# Designing a minibinder for a GntR family regulator

The starting design is a 71-residue minibinder with three helices, and it has no dependable predicted position on its target, a GntR family transcriptional regulator from Lachnoclostridium. Nothing here was made or tested: structures and outcomes alike are computed.

Target, possibly one domain of the protein: MGFRSDMPIYLQISMQLKEKILNGEYNNDDKLPSVRELSVIYEVTALTIQRALAQLELEGVIYSKKGVGSFVKPGCHLHLEQQMVIEKTKEYVNNMKNLGLRDNDIFELIKGVIKNE

Starting binder: NNVEELYELIEIAEELIEQLPEEEAEDFRVLVDKYKDEIDNDDLDEIEAEYYRELLELIIEDLEEAVEQQQ

Predicted structure:
Amino acid sequence: MGFRSDMPIYLQISMQLKEKILNGEYNNDDKLPSVRELSVIYEVTALTIQRALAQLELEGVIYSKKGVGSFVKPGCHLHLEQQMVIEKTKEYVNNMKNLGLRDNDIFELIKGVIKNE
Amino acid sequence: NNVEELYELIEIAEELIEQLPEEEAEDFRVLVDKYKDEIDNDDLDEIEAEYYRELLELIIEDLEEAVEQQQ
């Protein structure tokens, strides 16, 4: 699994899990794969998965049933959509800055895309 | 085989963390401290204690591997 080097891996995993929730792969009250299963899927340590799940729980995206696992928290979708829009916007801006674009270049590019559909 | 067992696992994890350079130890310490706080602040039943036991054992596996790679 390929990860970006400019963001902690556990945050990238938490973002990917949020996307899976938004796109309906995991629905309200669905059980996520276990820590061990996720560590195999993402090819990372159990530490990294546990950090990703802890982040999702802190953000109110999942809840834990101790002794069973982690579950999608009902009612997270609106906040998650808003959060994902912000995070994708940050990713876009960072990518453009890494290519050497200045703030004004980014503004003009976005304005042109919006006007041209 | 209950909350006492969890504190024993926490102690093992903390001892392994001390064998790591600070750069590697910090992430483990944050997570172990989080679980310790949750265990301290909850009145855990047997199922809940088993859940934390499994999480701590997975961290200890990662810690043992990290300490071994110090060699």
């Amino acid at each position: 699994m390929g990860f970006r080097s400019d963001m902690p891996i556990y945050l990238q995993i938490s973002m990917q899990l949020k996307e899976k929730i938004l796109n309906g792969e995991y629905n309200n009250d669905d059980k996520l794969p276990s820590v061990r299963e996720l560590s195999v899927i993402y090819e990372v340590t159990a530490l990294t998965i546990q950090r990703a799940l802890a982040q999702l729980e802190l953000e109110g995206v999942i809840y834990s049933k101790k002794g069973v696992g982690s579950f999608v928290k009902p009612g997270c979708h609106l906040h998650l959509e808003q959060q994902m829009v912000i995070e994708k916007t940050k990713e876009y801006v960072n990518n453009m800055k890494n290519l050497g674009l200045r703030d004004n270049d980014i503004f003009e590019l976005i304005k042109g895309v919006i006007k041209n559909e | 085989n209950n909350v006492e067992e969890l504190y024993e696992l926490i102690e093992i994890a903390e001892e392994l963390i001390e064998q790591l350079p600070e750069e590697e130890a910090e992430d483990f310490r944050v997570l172990v401290d989080k679980y310790k706080d949750e265990i301290d602040n909850d009145d855990l039943d047997e199922i809940e204690a088993e859940y934390y036991r499994e999480l701590l054992e997975l961290i200890i596996e990662d810690l043992e591997e990290a300490v071994e790679q110090q060699q």

Each trial makes replacements in the template, the best binder so far, and is compared with it. Residues belong to the binder unless assigned to the target.

## Trial 1: L31Q/L58I

Problem: L31 in helix 2 becomes polar glutamine, and L58 in helix 3 becomes isoleucine. Neither leucine has an established partner. What follows?

Solution: The variant ranks lower and is dropped. It also lacks a reliable pose, so contacts cannot explain why.

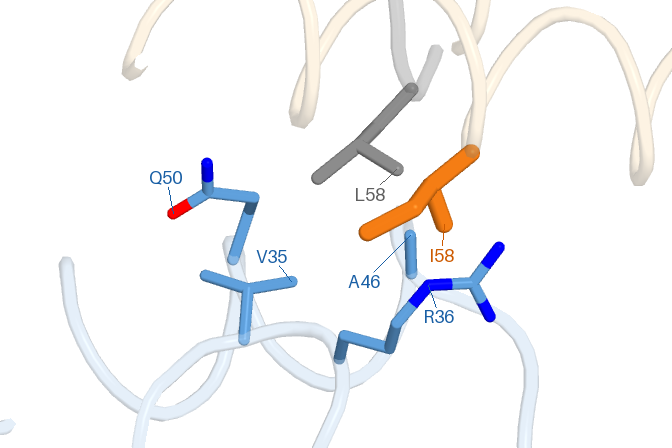
L58I near target V35, R36, A46 and Q50, with the old side chain gray, the new one orange and target residues blue. Each close-up shows one of several predicted models, with close polar atoms joined by dashes; the text follows the consensus of the predictions, so the two can differ.

## Trial 2: Y52E/D62F

Problem: Helix 3 trades a ring for an acid at 52 and an acid for a ring at 62, neither with known contacts. How does the exchange fare?

Solution: It is inferior by the score and set aside. Placement remains uncertain, leaving no structural explanation.

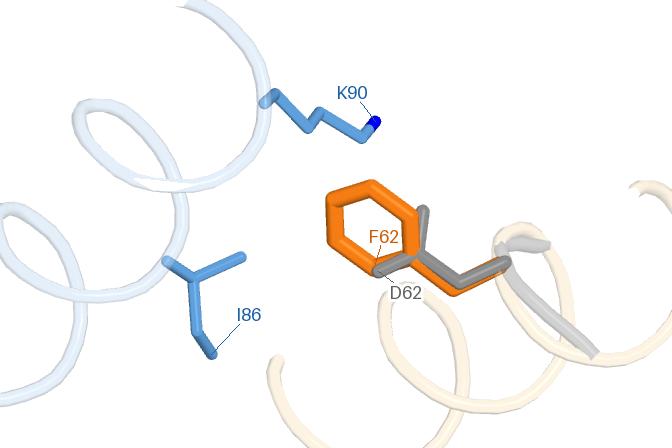
D62F near target I86 and K90, with the old binder laid onto the new pose.

## Trial 3: Y51I

Problem: Y51 in helix 3, also without a definite partner, becomes the smaller isoleucine. Does that matter?

Solution: The replacement is predicted to be harmful, for reasons the still unsettled pose cannot reveal. Tyrosine stays.

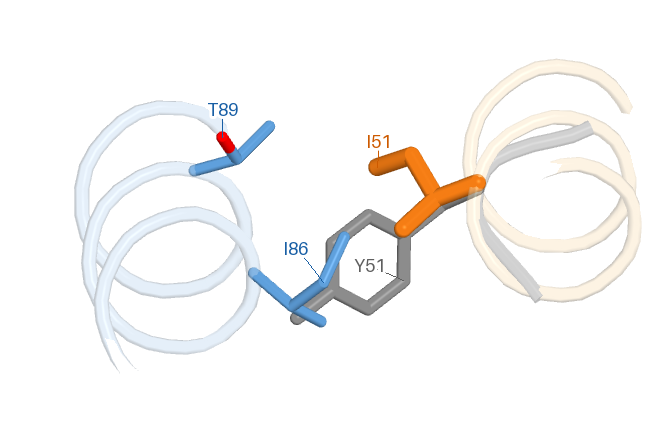
Y51I near target I86 and T89, with the old binder laid onto the new pose.

## Trial 4: V30F

Problem: V30 in helix 2 has no assigned contact. What does a large aromatic side chain do here?

Solution: The design ranks far higher and becomes the template. It now has a credible pose, with F30 against target R51. A flat ring can cover an arginine side chain as valine cannot, which may anchor the helix.

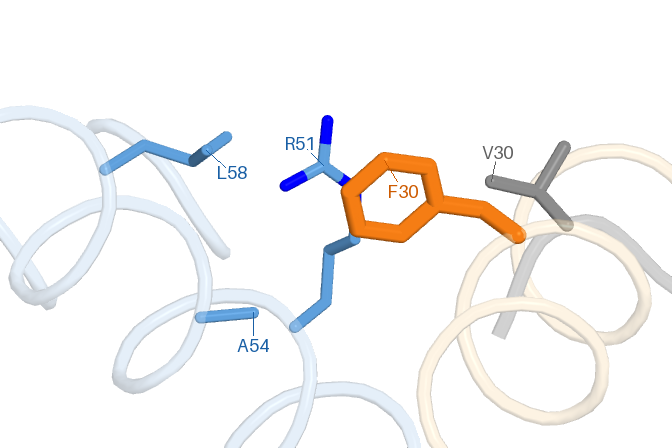
V30F beside target R51, A54 and L58.

## Trial 5: L55V

Problem: L55 in helix 3 rests against target Q50 and hydrogen-bonds to it through the backbone. Can valine do the same job?

Solution: The change is predicted to be severely damaging, and leucine is kept. The pose becomes unreliable, perhaps because valine is too short and less suited to a helix.

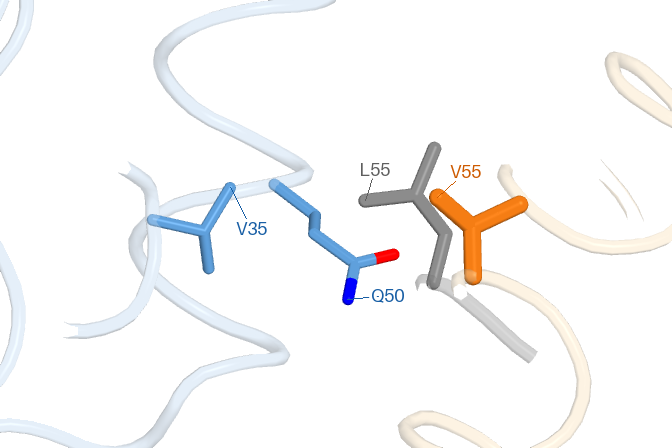
L55V beside target V35 and Q50.

## Trial 6: D62I

Problem: D62 in helix 3 touches target L47 and hydrogen-bonds to the backbone of target A46 and L47. What happens with hydrophobic isoleucine?

Solution: The variant ranks far lower and is discarded. No dependable pose remains. Isoleucine's side chain cannot accept hydrogen bonds, so an anchor is probably lost.

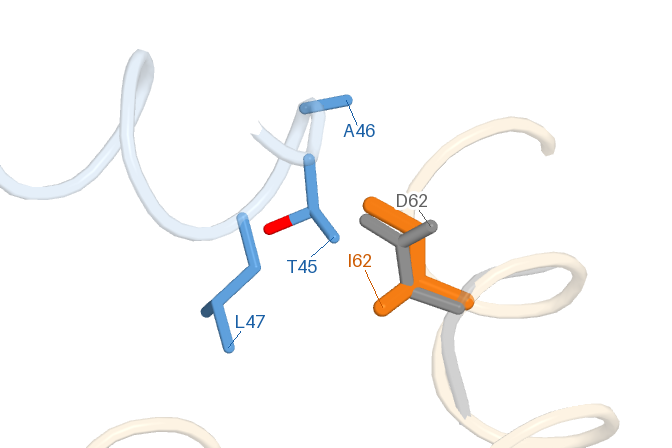
D62I near target T45, A46 and L47, with the variant laid onto the earlier design's pose.

## Trial 7: D27W

Problem: D27 in helix 2 contacts target L47 and R51, forming a salt bridge with the arginine. How does tryptophan compare?

Solution: It is far inferior by the score, so aspartate stays. The binder loses its defined placement, plausibly because the ring removes the charge pairing and adds too much bulk.

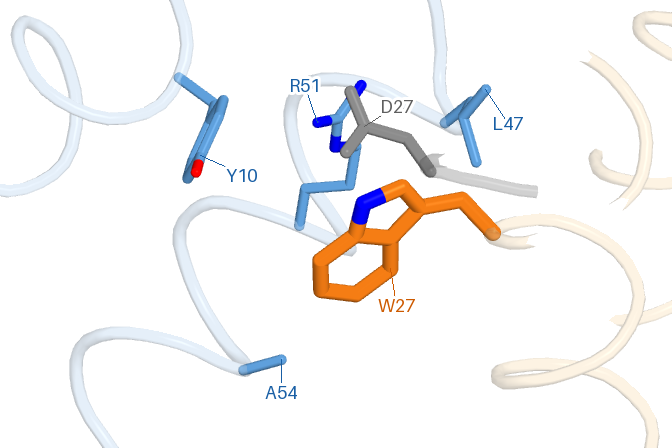
D27W beside target Y10, L47, R51 and A54.

## Trial 8: I59T

Problem: I59 in helix 3 lies against target L47 and Q50. What comes of a smaller, polar threonine?

Solution: The replacement is predicted to be deleterious and is not kept. T59 hydrogen-bonds to target Q50 but leaves target L47, which L31 now touches. L55 loses its packing on target Q50, and Y51 its bond to target S64. The new hydrogen bond apparently cannot repay these losses.

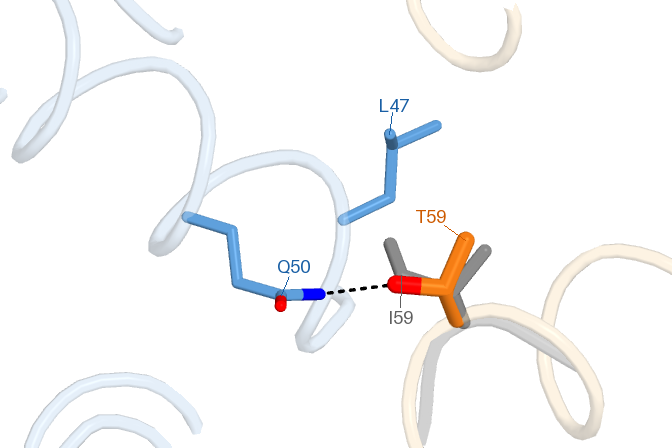
I59T beside target L47 and Q50.

## Trial 9: D42A/L55Y

Problem: Loop residue D42, which grazes target K66, becomes alanine. L55, against target Q50, becomes tyrosine. What is the net effect?

Solution: The pair ranks lower, and the template stands. A42 has no lasting contact. Y55 reaches target V35 and Q50 without the backbone bond, while L58, I59 and Y51 each lose a contact. E38 pairs with target K66, but K34 brings a like charge close. The ring may displace its neighbours, though either replacement could be responsible.

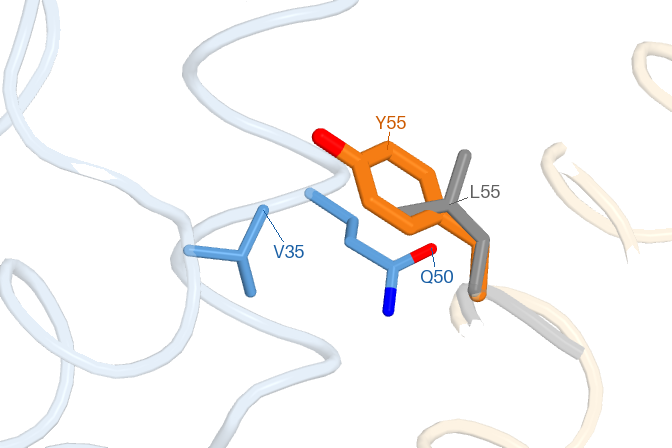
L55Y beside target V35 and Q50.

## Trial 10: I47A/Y51W

Problem: In helix 3, I47 touches target G67, while Y51 contacts target K66 and G67 and hydrogen-bonds to target S64. What if the first shrinks and the second grows?

Solution: The combination is predicted to be advantageous, and both replacements enter the template. A47 only brushes target G67. W51 gives up the hydrogen bond but spreads across target K66 through G69. Glycines leave the backbone exposed, which probably suits a broad ring, although this trial cannot divide the credit.

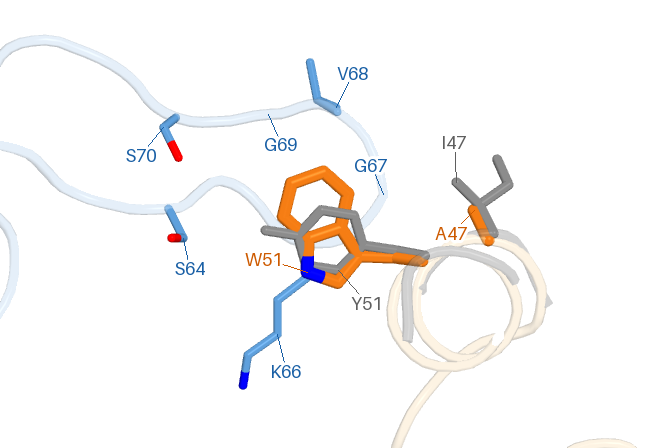
Y51W and I47A beside target S64 and K66 through S70.

## Trial 11: L58M

Problem: L58 in helix 3 touches target A46. How does the longer, unbranched methionine fare?

Solution: It is superior by the score and is carried forward. M58 contacts target V35 and R36 as well as A46, and E61 gains a salt bridge with target R36. Methionine's flexibility likely lets it fill this patch more completely.

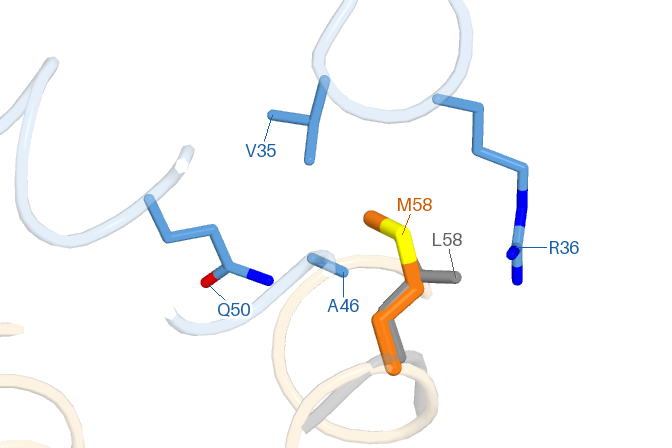
L58M beside target V35, R36, A46 and Q50.

## Trial 12: F28M/L44D

Problem: F28 in helix 2 sits against target L47, and loop residue L44 skims target K66. What do methionine and aspartate bring?

Solution: Together they are predicted to be very harmful and are rejected. M28 still touches target L47, now joined by L63, while D44 has no stable partner. D27 shifts toward target Y10 and loses its salt bridge with target R51. That loss may matter, but neither replacement is isolated.

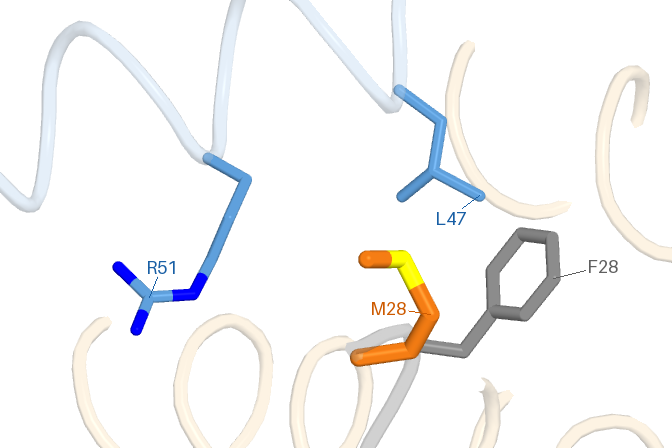
F28M beside target L47 and R51.

## Trial 13: F28Y/D62A

Problem: F28, against target L47, gains a hydroxyl. D62, which touches target T45 and L47 and bonds to the backbone of target A46 and L47, becomes alanine. How does the design respond?

Solution: It ranks far lower, so neither change is kept. Y28 retains its contact and L31 gains one with target L47, but A62 makes no hydrogen bonds, and L55, M58 and I59 each lose an interaction. Given trial 6, the missing aspartate is the likelier cause.

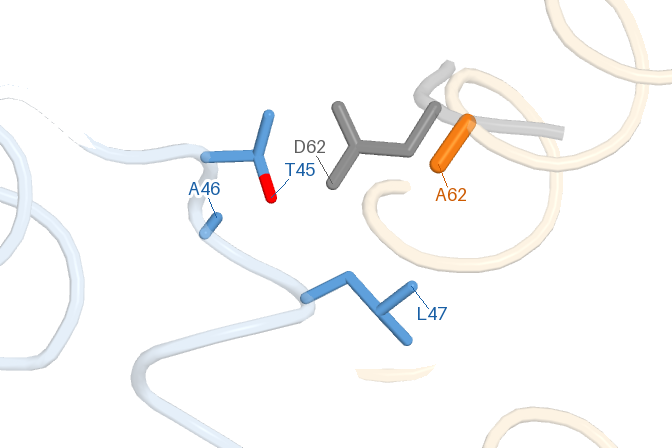
D62A beside target T45, A46 and L47.

## Trial 14: D62N

Problem: Asparagine resembles aspartate in shape but has no charge. Can it take over D62's bonds to the backbone of target A46 and L47?

Solution: The replacement is predicted to be strongly deleterious, and D62 remains. N62 bonds only to target L47; I59 loses its contact with that residue, and E61 its salt bridge. A carboxylate can accept hydrogen bonds on both oxygens, which probably suits these neighbouring backbone NH groups better than an amide.

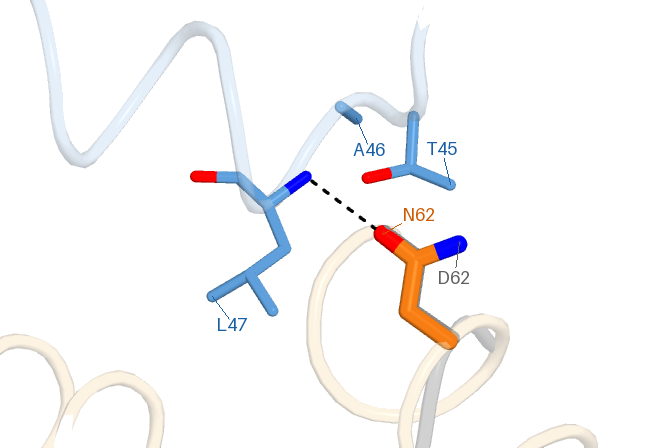
D62N beside target T45, A46 and L47.

## Trial 15: Y35L/E61N

Problem: Y35 in helix 2 touches and hydrogen-bonds to target Q50, and E61 in helix 3 forms a salt bridge with target R36. What happens with leucine and asparagine?

Solution: The variant is far inferior by the score and is dropped. Its pose is no longer trustworthy. Two polar links are removed at once, and either or both could be to blame.

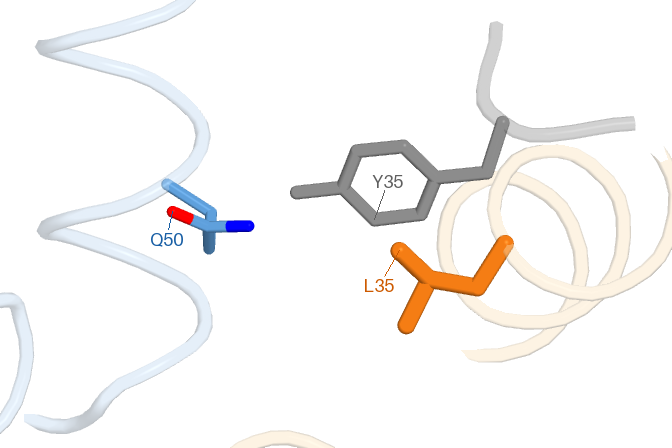
Y35L beside target Q50.

## Trial 16: W51Y

Problem: In the current template, W51 covers target K66 and G67. What does a return to tyrosine do?

Solution: The reversion is predicted to be highly damaging, so tryptophan stays. Y51 touches the same two residues, so the contacts alone do not explain the gap. This single change does show that tryptophan matters here, perhaps through its larger surface.

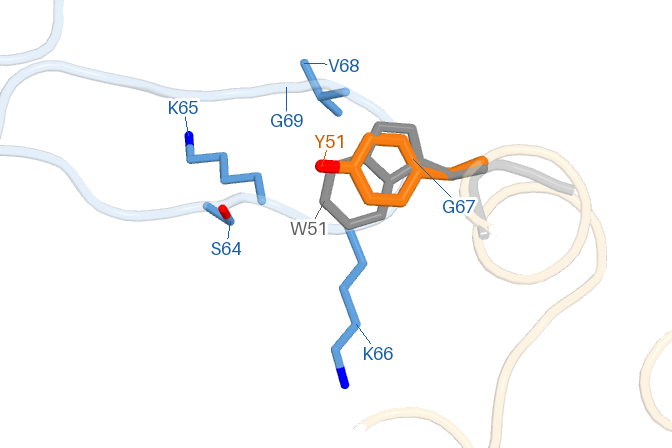
W51Y beside target S64 through G69.

## Trial 17: E48A/I59L

Problem: In helix 3, E48 touches target K66, and I59 touches target L47 and Q50. How do alanine and leucine compare?

Solution: The pair is predicted to be beneficial and becomes part of the template. Both positions keep their partners, while D42 loses a salt bridge with target K66 and D62 its packing on target L47. These contacts do not account for the gain. Both new residues favor helices, which might help, but neither is tested alone.

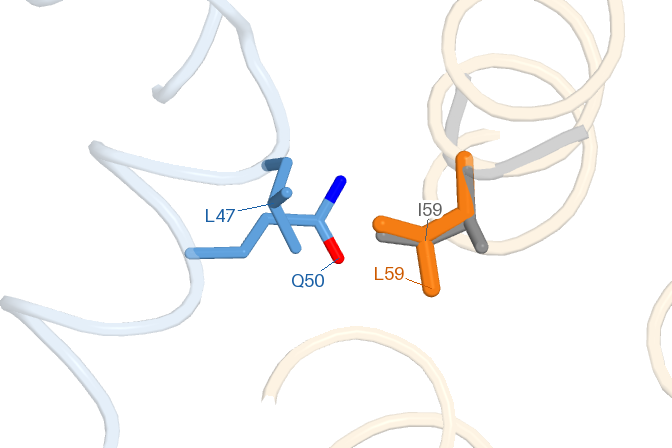
I59L beside target L47 and Q50.

## Trial 18: E54D

Problem: E54 in helix 3 has no persistent target contact. Does shortening it by one carbon matter?

Solution: The change is predicted to be neutral, and the template is unchanged. D54 forms a salt bridge with target R36, but an exposed ion pair competes with water and may add little.

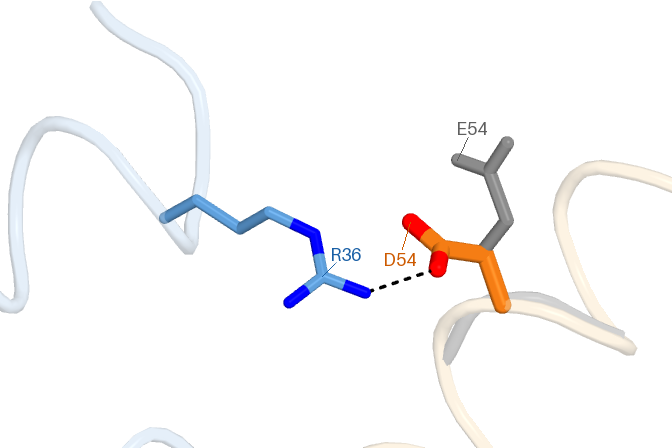
E54D beside target R36.

## Trial 19: Y52F

Problem: Y52 in helix 3 lies against target K66. What is the effect of removing its hydroxyl?

Solution: The replacement is predicted to be harmless but offers no clear gain, so tyrosine is retained. F52 keeps the contact, suggesting that the ring does the work.

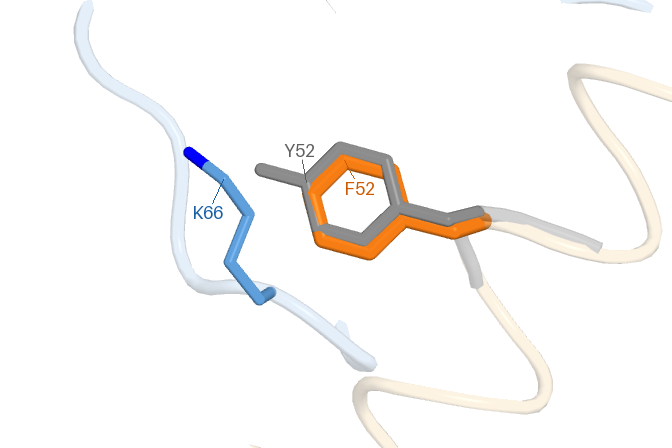
Y52F beside target K66.

## What the target wants

The best design comes from trial 17 and carries V30F/I47A/E48A/Y51W/L58M/I59L. It ranks far higher than the start and has a confidently predicted interface.

Final binder: NNVEELYELIEIAEELIEQLPEEEAEDFRFLVDKYKDEIDNDDLDEAAAEWYRELLEMLIEDLEEAVEQQQ

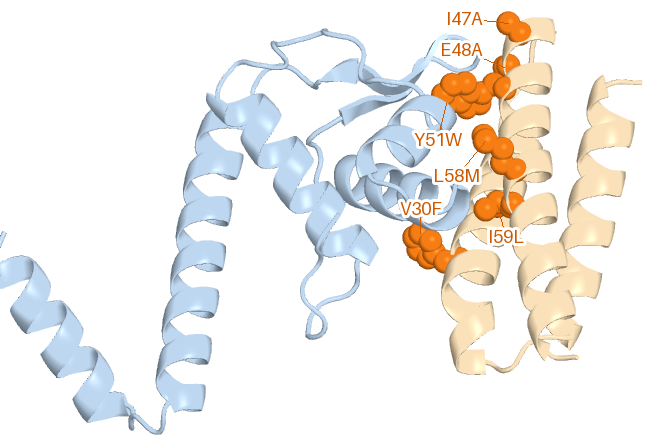
The final complex, with the target pale blue, the binder pale orange and side chains that differ from the start as orange spheres.

On helix 2, the predictions favor an aromatic ring at 30 and an acid at 27, both meeting target R51. F28 covers target L47, L31 and Y35 meet target Q50, and K34 pairs with target E57, though these four are never varied alone.

On helix 3, they favor aspartate at 62 for the backbone of target A46 and L47, and tryptophan at 51 for the stretch around target K66 and G67. Between these anchors, leucines at 55 and 59 pack against target Q50, the latter also against target L47, and flexible methionine at 58 covers target V35, R36 and A46. Position 52 accepts either tyrosine or phenylalanine, and the alanines at 47 and 48 are supported only in combination with other replacements.

The predictions argue against replacing D62, even with asparagine, against tryptophan at 27, against smaller side chains at 51 or 55, and against polar threonine at 59. An added hydrogen bond or salt bridge does not by itself improve predicted binding: the favored designs combine close packing with a few well-placed polar anchors.